The target is the DUF309 domain-containing protein from Cuniculiplasma, possibly a single domain of it.

Target sequence: MRIIIGYYGSSPENLKLKHIIRKTTYGVELDFYDMNPDENIPTLYNEKFRFNAEIYDHENFYSNFSVEKFILMNRDERFWELHEIMEHYWKKSTGMDKMILQEIIGILVSQVKWQMGQFKVSESVLNRNVRLLEKNTEMVRDEIILGVSYPILFNPKLLDYFEQIYIA

Starting minibinder sequence: MSLRELVEFLREYYDDMSPEGQELFKRVVQSVSDFEDYVEKNGATQEERQEFYQPQKIFFNEIYADVMLNILKKR

A model of the two together, with the target as the first chain:
């Protein structure tokens, strides 16, 4: 079982369960990735929850993806999980779709690098993948708000590509 | 990208915002304008700039999702 919490402000100290912490603009994302069914998360201040996501079935989590879910997860800066989902679809894809998904995954990875404090690597990975996306699509850099200072992926044309590759 | 540039970019999507999104955007525009006036008169340290930028980043994320969900809904 996996529980992922968007948590406002500083990370709690002395978390006993296995976890990963990713920095966000609102605070932190707490990823309790390997929980037994009878374990409880540590005592946390519920008023500091931006979101609380429980994943009981990883296969169901990946296969129930939608463009709306992408938008909301991007808002919440859930870039690691987004990249996991996109890799699931990338493995099944071919041709141009596979190339576009790989570039989108690269953009998401750049945001994870930023969350981990690897700012120069993040910028390099971001710029490379945005350039490739422009080349392989009709999107232009001006329509992509993807800055290492603003971890926002915004492009209305990206909805078209997600709808094309998202076929249940 | 500067806050002014981001505001100008999002302004093109003003009609795609919900009423709540439009209100938040107007508040962000006013806050950015007020901060720019402060900086012009007084200057600002990097710490002061980051303190101002942090809430604006959160608001921009909310506005982004509002715009994208409304564009998706119209398709």
């Amino acid at each position: 079982m996996r529980i992922i919490i968007g948590y406002y402000g500083s990370s709690p100290e002395n978390l006993k369960l296995k976890h990963i912490i990713r920095k966000t603009t609102y605070g932190v994302e707490l990823d309790f990735y390997d929980m037994n069914p009878d374990e409880n998360i540590p005592t946390l201040y519920n008023e500091k929850f931006r979101f609380n996501a429980e994943i009981y079935d990883h296969e169901n989590f990946y296969s129930n993806f939608s463009v709306e879910k992408f938008i909301l997860m991007n808002r919440d800066e859930r870039f690691w999980e987004l990249h996991e989902i996109m890799e699931h679809y990338w493995k099944k894809s071919t041709g141009m779709d596979k190339m576009i998904l790989q570039e989108i995954i690269g953009i998401l990875v750049s945001q994870v690098k930023w969350q981990m404090g690897q700012f120069k690597v993040s910028e390099s990975v971001l710029n490379r993948n945005v350039r490739l996306l422009e080349k392989n699509t009709e999107m232009v850099r001006d329509e992509i708000i993807l800055g290492v200072s603003y971890p926002i992926l915004f492009n209305p044309k990206l909805l078209d590509y997600f709808e094309q590759i998202y076929i249940a | 990208m500067s806050l002014r540039e981001l505001v100008e970019f999002l302004r093109e999507y003003y009609d795609d915002m919900s009423p709540e999104g439009q209100e938040l955007f107007k508040r962000v525009v006013q806050s950015v304008s007020d901060f720019e006036d402060y900086v012009e008169k007084n200057g600002a340290t990097q710490e002061e700039r980051q303190e101002f930028y942090q809430p604006q980043k959160i608001f921009f994320n909310e506005i982004y999702a509002d715009v994208m969900l409304n564009i998706l809904k119209k398709r």

Nothing was measured in the laboratory; all structures and binding effects described here are computed predictions.

## Mutant 1

Changing binder Tyr13 to Trp, Glu62 to Asp and Met68 to Phe was predicted to impair binding severely. Met68, in helix 3, had lain against target Ile71, Phe154, Asn155, Pro156 and Leu159, whereas Phe reached only Ile71 and Leu153. Trp13 left target Pro156, Asp62 kept a salt bridge to target Arg50, and the binder shifted. A rigid ring may fit less well than flexible methionine, although no change was isolated.

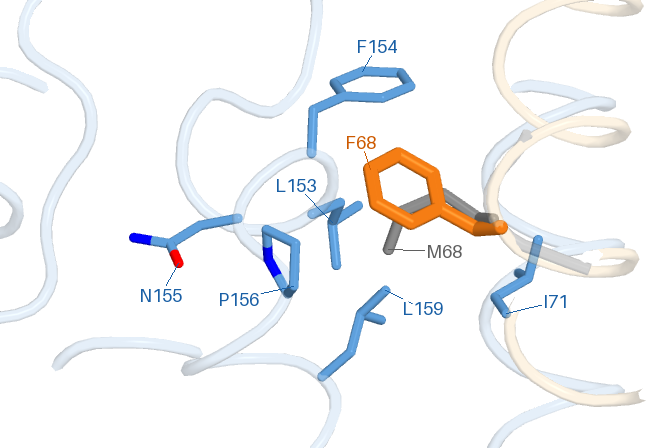
Met68 to Phe near target Ile71, Leu153 and Phe154, with the old side chain gray, the new one orange and target residues blue. These views use one predicted model apiece and draw its polar contacts as dashes; only those that persist from model to model count as bonds in the text.

## Mutant 2

Asn61 to Tyr, in helix 3, was predicted to impair binding greatly. Asn61 had hydrogen-bonded to target Glu77, and the mutant could not be placed reliably. The site probably lacked room for a large ring.

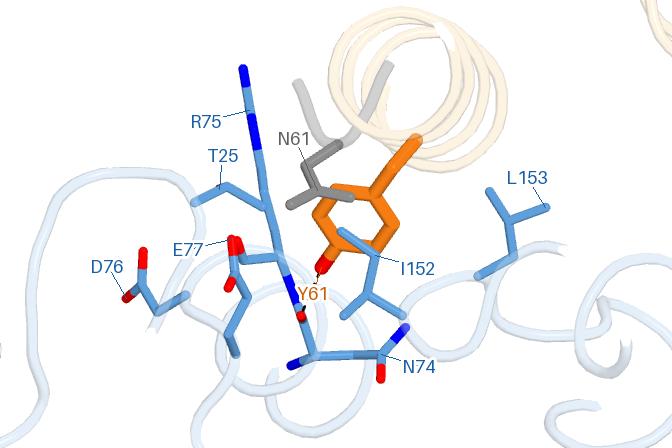
Asn61 to Tyr near target Arg75, Glu77 and Ile152.

## Mutant 3

Together, Ile58 to Arg, Phe60 to Tyr and Val67 to Asn were predicted to impair binding sharply. Ile58 had rested on target Thr25 and Tyr26, and Phe60 on Tyr150, while Val67 had no consistent partner. The docking became uncertain, perhaps because all three changes made hydrophobic helix 3 positions more polar.

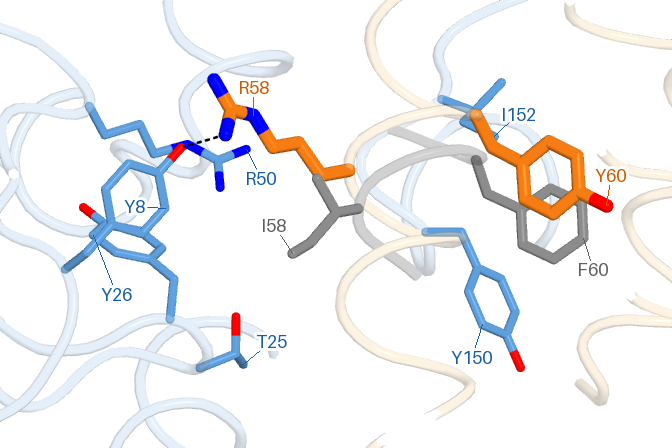
Ile58 to Arg and Phe60 to Tyr near target Thr25, Tyr26 and Tyr150.

## Mutant 4

The mutant combining Phe60 to Ile, Ala65 to Gly and Val67 to Ile was predicted to impair binding heavily. No dependable complex emerged. Glycine removed the methyl group that had met target Arg75 and may have loosened helix 3, but the loss of the ring beside target Tyr150 could also have contributed.

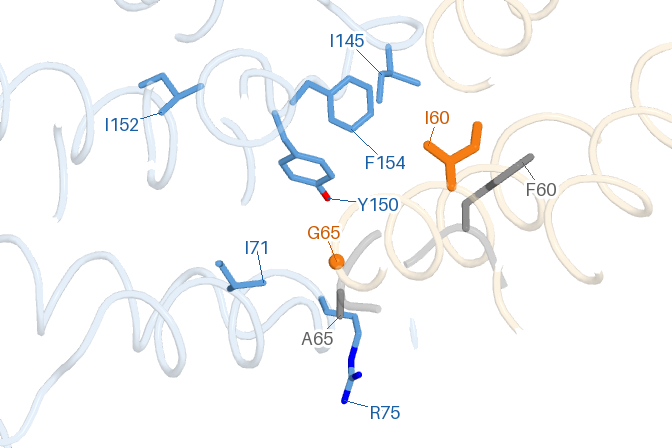
Ala65 to Gly and Phe60 to Ile near target Arg75 and Tyr150.

## Mutant 5

Met1 to Gln was predicted to leave binding essentially unchanged. This N-terminal residue traded packing against target Ile145 for glancing contact with Leu146, Gly147 and Val148, suggesting that it contributed little.

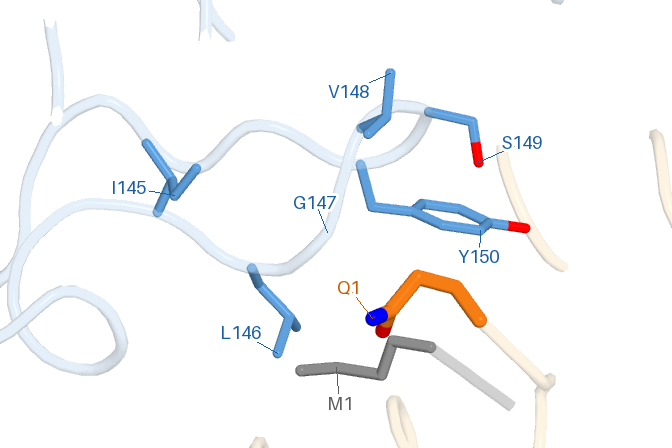
Met1 to Gln beside target Ile145 through Tyr150.

## Mutant 6

Changing Tyr13 to Ala in helix 1 was predicted to impair binding. Alanine did not reach target Pro156, where the ring had rested, and binder Gln54 and Lys57 lost their hold on target Thr25. The tyrosine may therefore have steadied the wider interface.

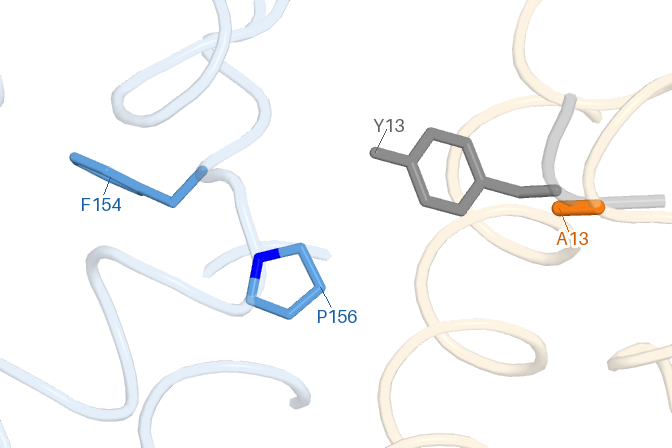
Tyr13 to Ala near target Phe154 and Pro156.

## Mutant 7

Phe9 to Ile, Gln54 to Arg and Glu62 to Asp were jointly predicted to improve binding, and this mutant became the working design. In helix 1, Ile9 met target Leu146 in place of Glu143, Ile145 and Phe154. Arg54 stayed against target Thr25 without the former backbone hydrogen bond, and Asp62 retained the salt bridge to target Arg50. These contacts did not readily explain the gain, and no single change could be credited.

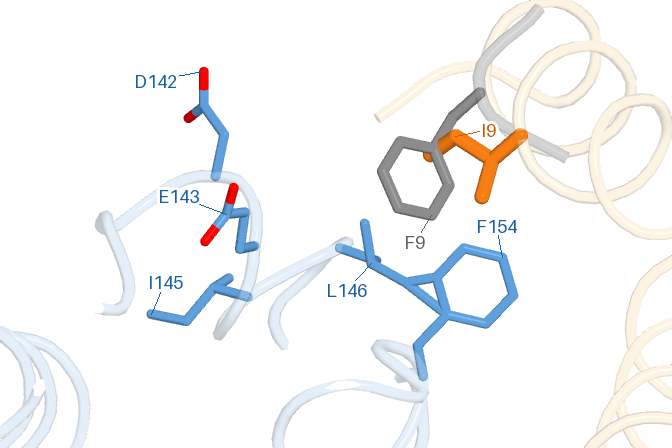
Phe9 to Ile near target Ile145, Leu146 and Phe154.

## Mutant 8

Ile58 to Phe, Leu69 to Tyr and Leu72 to Ile were predicted to impair binding substantially. The two leucines had covered target Val67, Glu68 and Ile71, and Ile58 had met Thr25 and Tyr26. The mutant had no trustworthy placement, possibly because rings and altered branching disturbed the fit of helix 3.

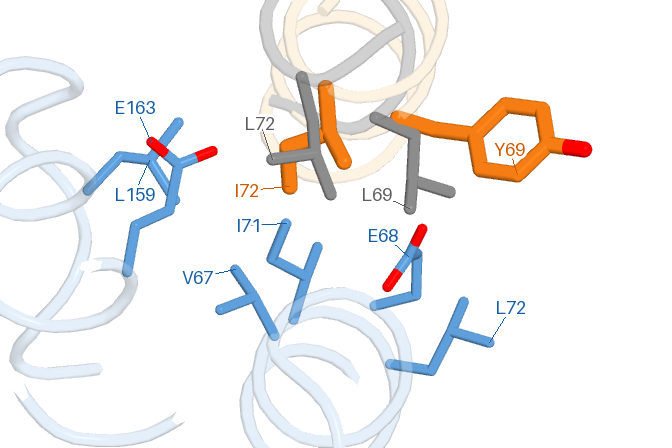
Leu72 to Ile and Leu69 to Tyr, overlaid on the earlier pose, near target Val67, Glu68 and Ile71.

## Mutant 9

Alone, Leu6 to Trp was predicted to impair binding severely. Leu6, in helix 1, now lay against target Leu146, and tryptophan left the docking unresolved. Its broad, fused rings may not have fitted there.

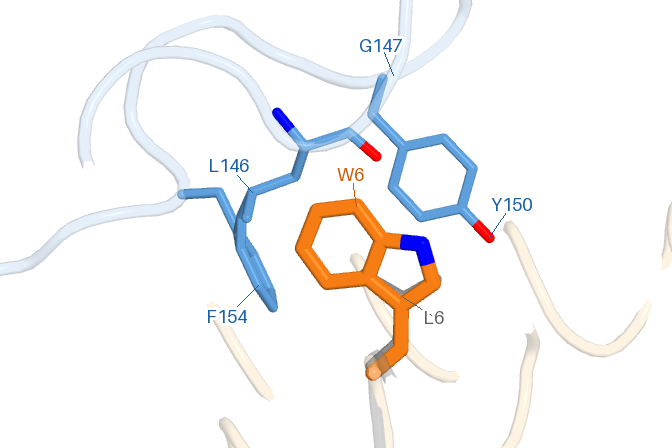
Leu6 to Trp, overlaid on the earlier pose, near target Leu146 and Tyr150.

## Mutant 10

Combining Leu6 to Tyr, Asn61 to Asp and Arg75 to Tyr was predicted to impair binding greatly. No credible complex formed. Tyrosine could not replace the salt bridges from binder Arg75 to target Asp160 and Glu163, and Asp61 would put a negative charge beside target Glu77. Either was a plausible cause; the effect of Tyr6, at the target Leu146 contact, could not be separated.

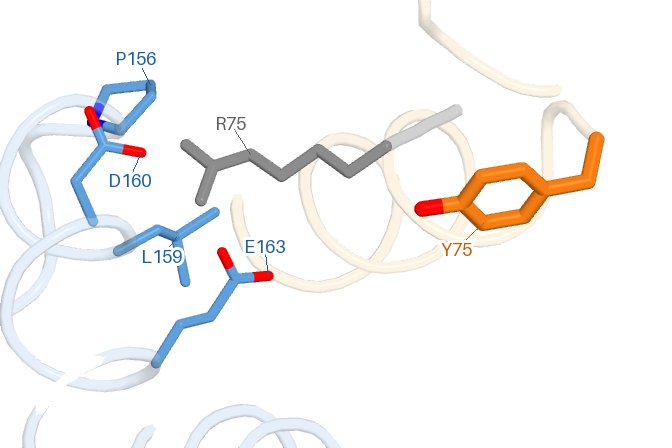
Arg75 to Tyr, overlaid on the earlier pose, near target Asp160 and Glu163.

## Mutant 11

Leu6 to Arg, Lys57 to Pro and Phe60 to Tyr were together predicted to impair binding strongly. The binder moved, Arg6 lost target Leu146, and Pro57 kept Thr25 but not Tyr150, which binder Tyr60 now lay against. Proline may have distorted helix 3, and arginine seemed poorly suited to a hydrophobic contact.

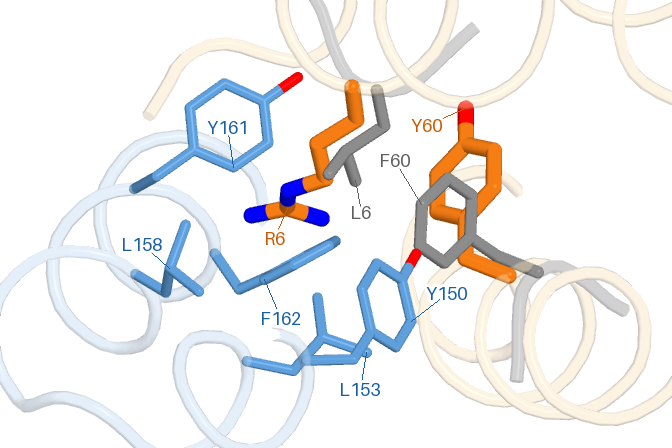
Leu6 to Arg and Phe60 to Tyr, with the old binder overlaid on the new pose, near target Tyr150 and Leu153.

## Mutant 12

Changing Lys57 to Tyr was predicted to make little difference to binding. The lysine had lain along target Thr25 and Tyr150, whereas tyrosine only grazed Tyr150. That packing was apparently dispensable, and the change was not retained.

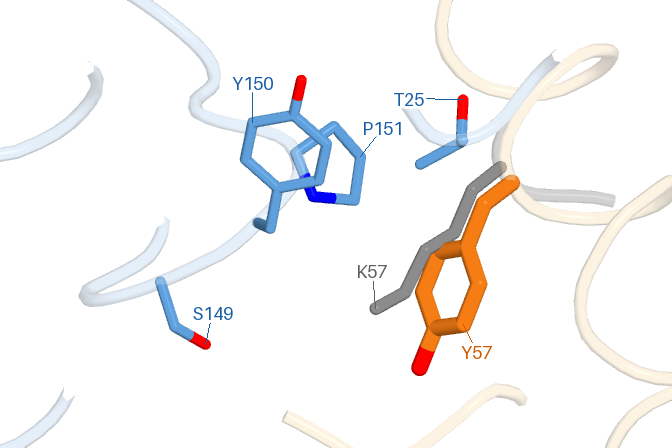
Lys57 to Tyr near target Thr25 and Tyr150.

## Mutant 13

Phe60 to Met, Ala65 to Gly and Leu72 to Gly were predicted to impair binding heavily. The mutant could not be docked with confidence. Phe60 had only brushed target Tyr150, but the glycines removed side chains that met target Arg75, Val67 and Glu68, and may also have destabilized helix 3.

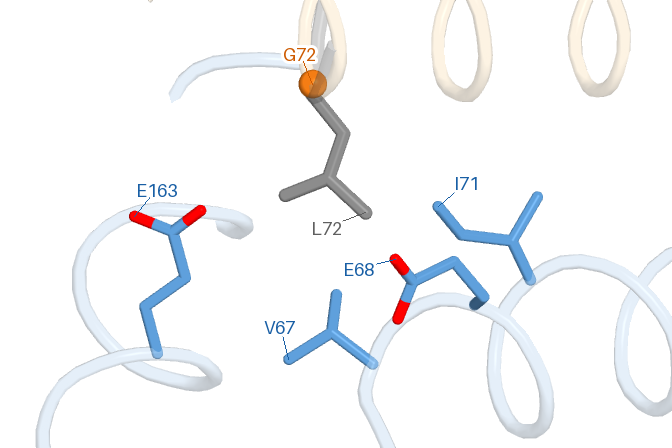
Leu72 to Gly, overlaid on the earlier pose, near target Val67 and Glu68.

## Mutant 14

Combining Glu5 to Lys, Leu6 to Tyr and Tyr64 to Asn was predicted to improve binding, and all three were carried forward. Lys5 formed a salt bridge with target Asp142, where glutamate had made no stable contact. Tyr6 stayed on target Leu146, and Asn64 kept Phe154 while releasing Leu153. The new charge pair may have helped, though it was not tested alone. Tyr6 was evidently tolerated here, pointing to the other changes in mutant 10.

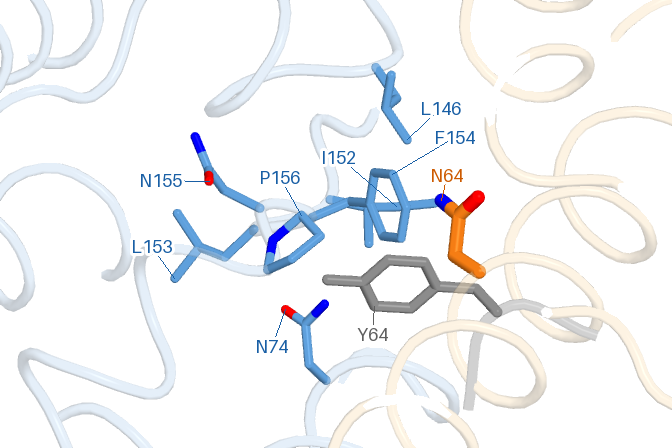
Tyr64 to Asn near target Ile152, Leu153 and Phe154.

## Mutant 15

The single change Ala65 to Gln was predicted to impair binding sharply. Glutamine reached target Ile71 as well as Arg75, but the binder shifted, separating its Lys57, Ile58 and Met68 from target Thr25, Tyr26 and Phe154, respectively. The longer side chain probably pushed helix 3 out of place.

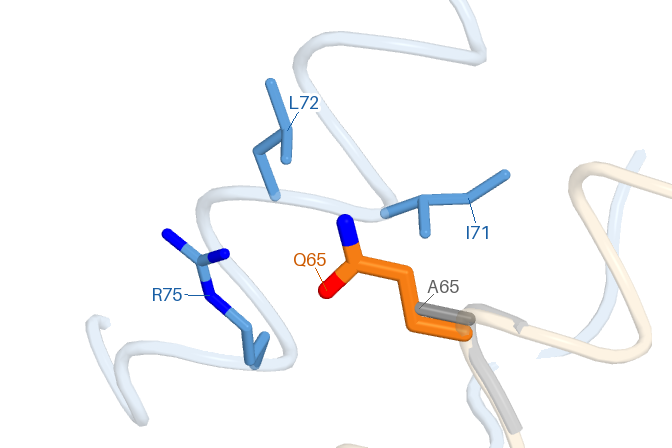
Ala65 to Gln, with the old binder overlaid on the new pose, near target Ile71 and Arg75.

## Mutant 16

On its own, Phe60 to Met was predicted to improve binding, giving a new working design. Neither side chain consistently touched the target, so the effect was presumably indirect. The binder repositioned, bringing its Lys5 onto target Leu146, its Tyr6 onto Leu153 and its Lys57 into a hydrogen bond with Ser149.

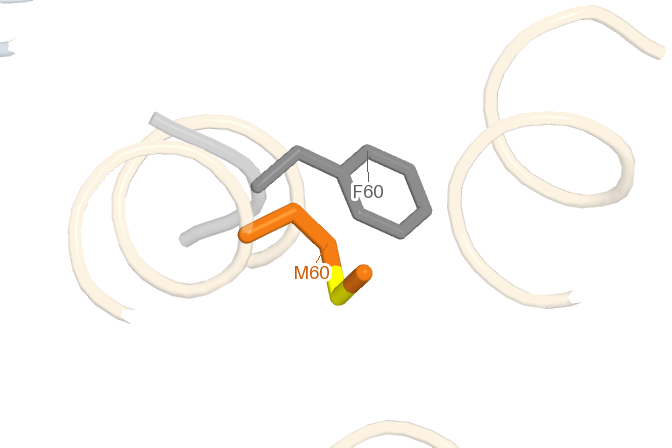
Phe60 to Met, with no target residue near enough to draw.

## Mutant 17

Arg75 to Glu, at the binder's C-terminus, was predicted to impair binding severely. The arginine had formed salt bridges with target Asp160 and Glu163, hydrogen-bonded to the Pro156 backbone and lain against Pro156 and Leu159. Glutamate kept none of this, probably being repelled by the acidic patch, and helix 1 lost contacts as the binder moved.

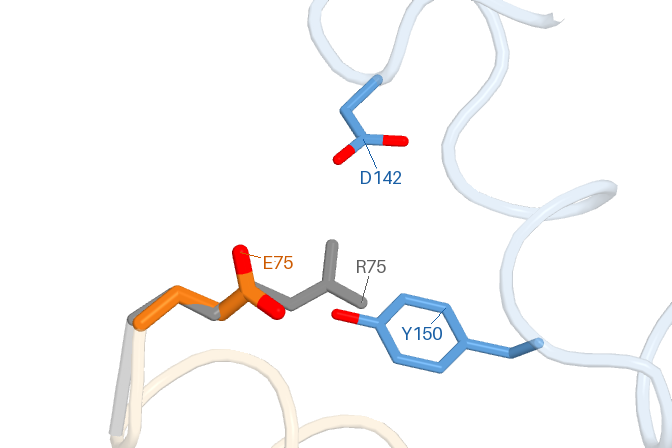
Arg75 to Glu, with the old binder overlaid on the new pose, showing target Asp142 and Tyr150.

## Mutant 18

Changing Ile9 to Asp was predicted to impair binding. Ile9 had sat against target Asp142 and Leu153, and aspartate kept only Leu153. Binder Tyr13 slid from target Phe154 to Pro156, and binder Lys57 lost its bond to target Ser149. A carboxylate was probably unfavorable between an acidic and a hydrophobic neighbor.

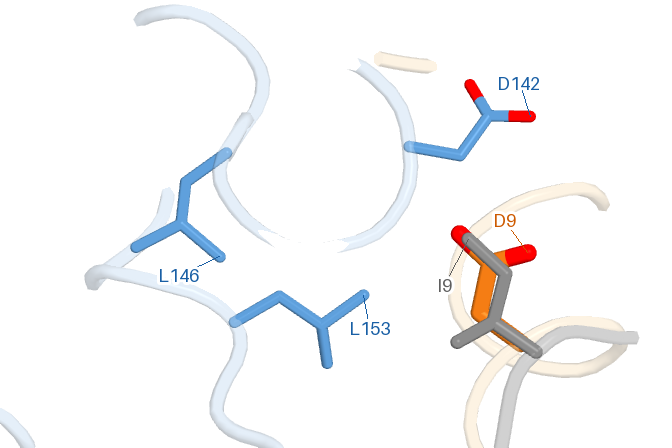
Ile9 to Asp near target Asp142, Leu146 and Leu153.

## Final design and target preferences

Mutant 16 was the best design overall and was predicted to bind far better than the start. It carried Glu5 to Lys, Leu6 to Tyr, Phe9 to Ile, Gln54 to Arg, Phe60 to Met, Glu62 to Asp and Tyr64 to Asn.

Final sequence: MSLRKYVEILREYYDDMSPEGQELFKRVVQSVSDFEDYVEKNGATQEERQEFYRPQKIFMNDINADVMLNILKKR

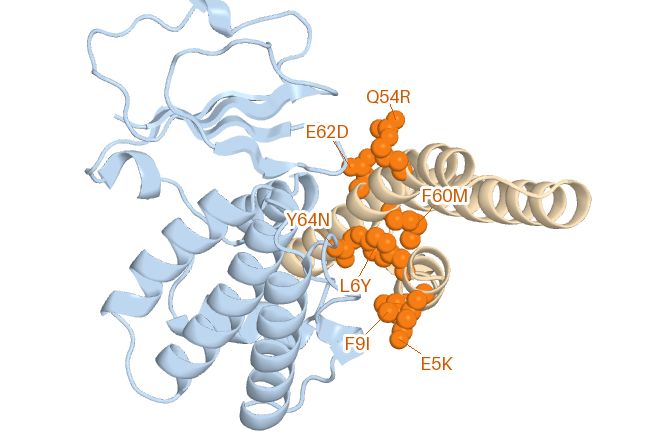
The final complex, with the target pale blue, the binder pale orange and side chains differing from the start as orange spheres.

In helix 1, the predictions favored Tyr6, Ile9 and Tyr13 covering the hydrophobic target residues Leu146, Tyr150, Leu153 and Phe154, with Lys5 opposite target Asp142. In helix 3, they favored a small Ala65, compact polar Asn61 at target Glu77, and Met60 acting indirectly. Binder Asn64 hydrogen-bonded to the target backbone at Ile152 and Phe154, and Arg75 supplied positive charge to target Asp160 and Glu163. Binder Ile58, Met68, Leu69 and Leu72 provided nonpolar packing, though they were changed only in combinations.

The predictions argued against Trp at binder position 6, Ala at 13, a large side chain at 61 or 65, and acidic residues at 9 or 75. With less certainty, they also disfavored glycine or proline within helix 3.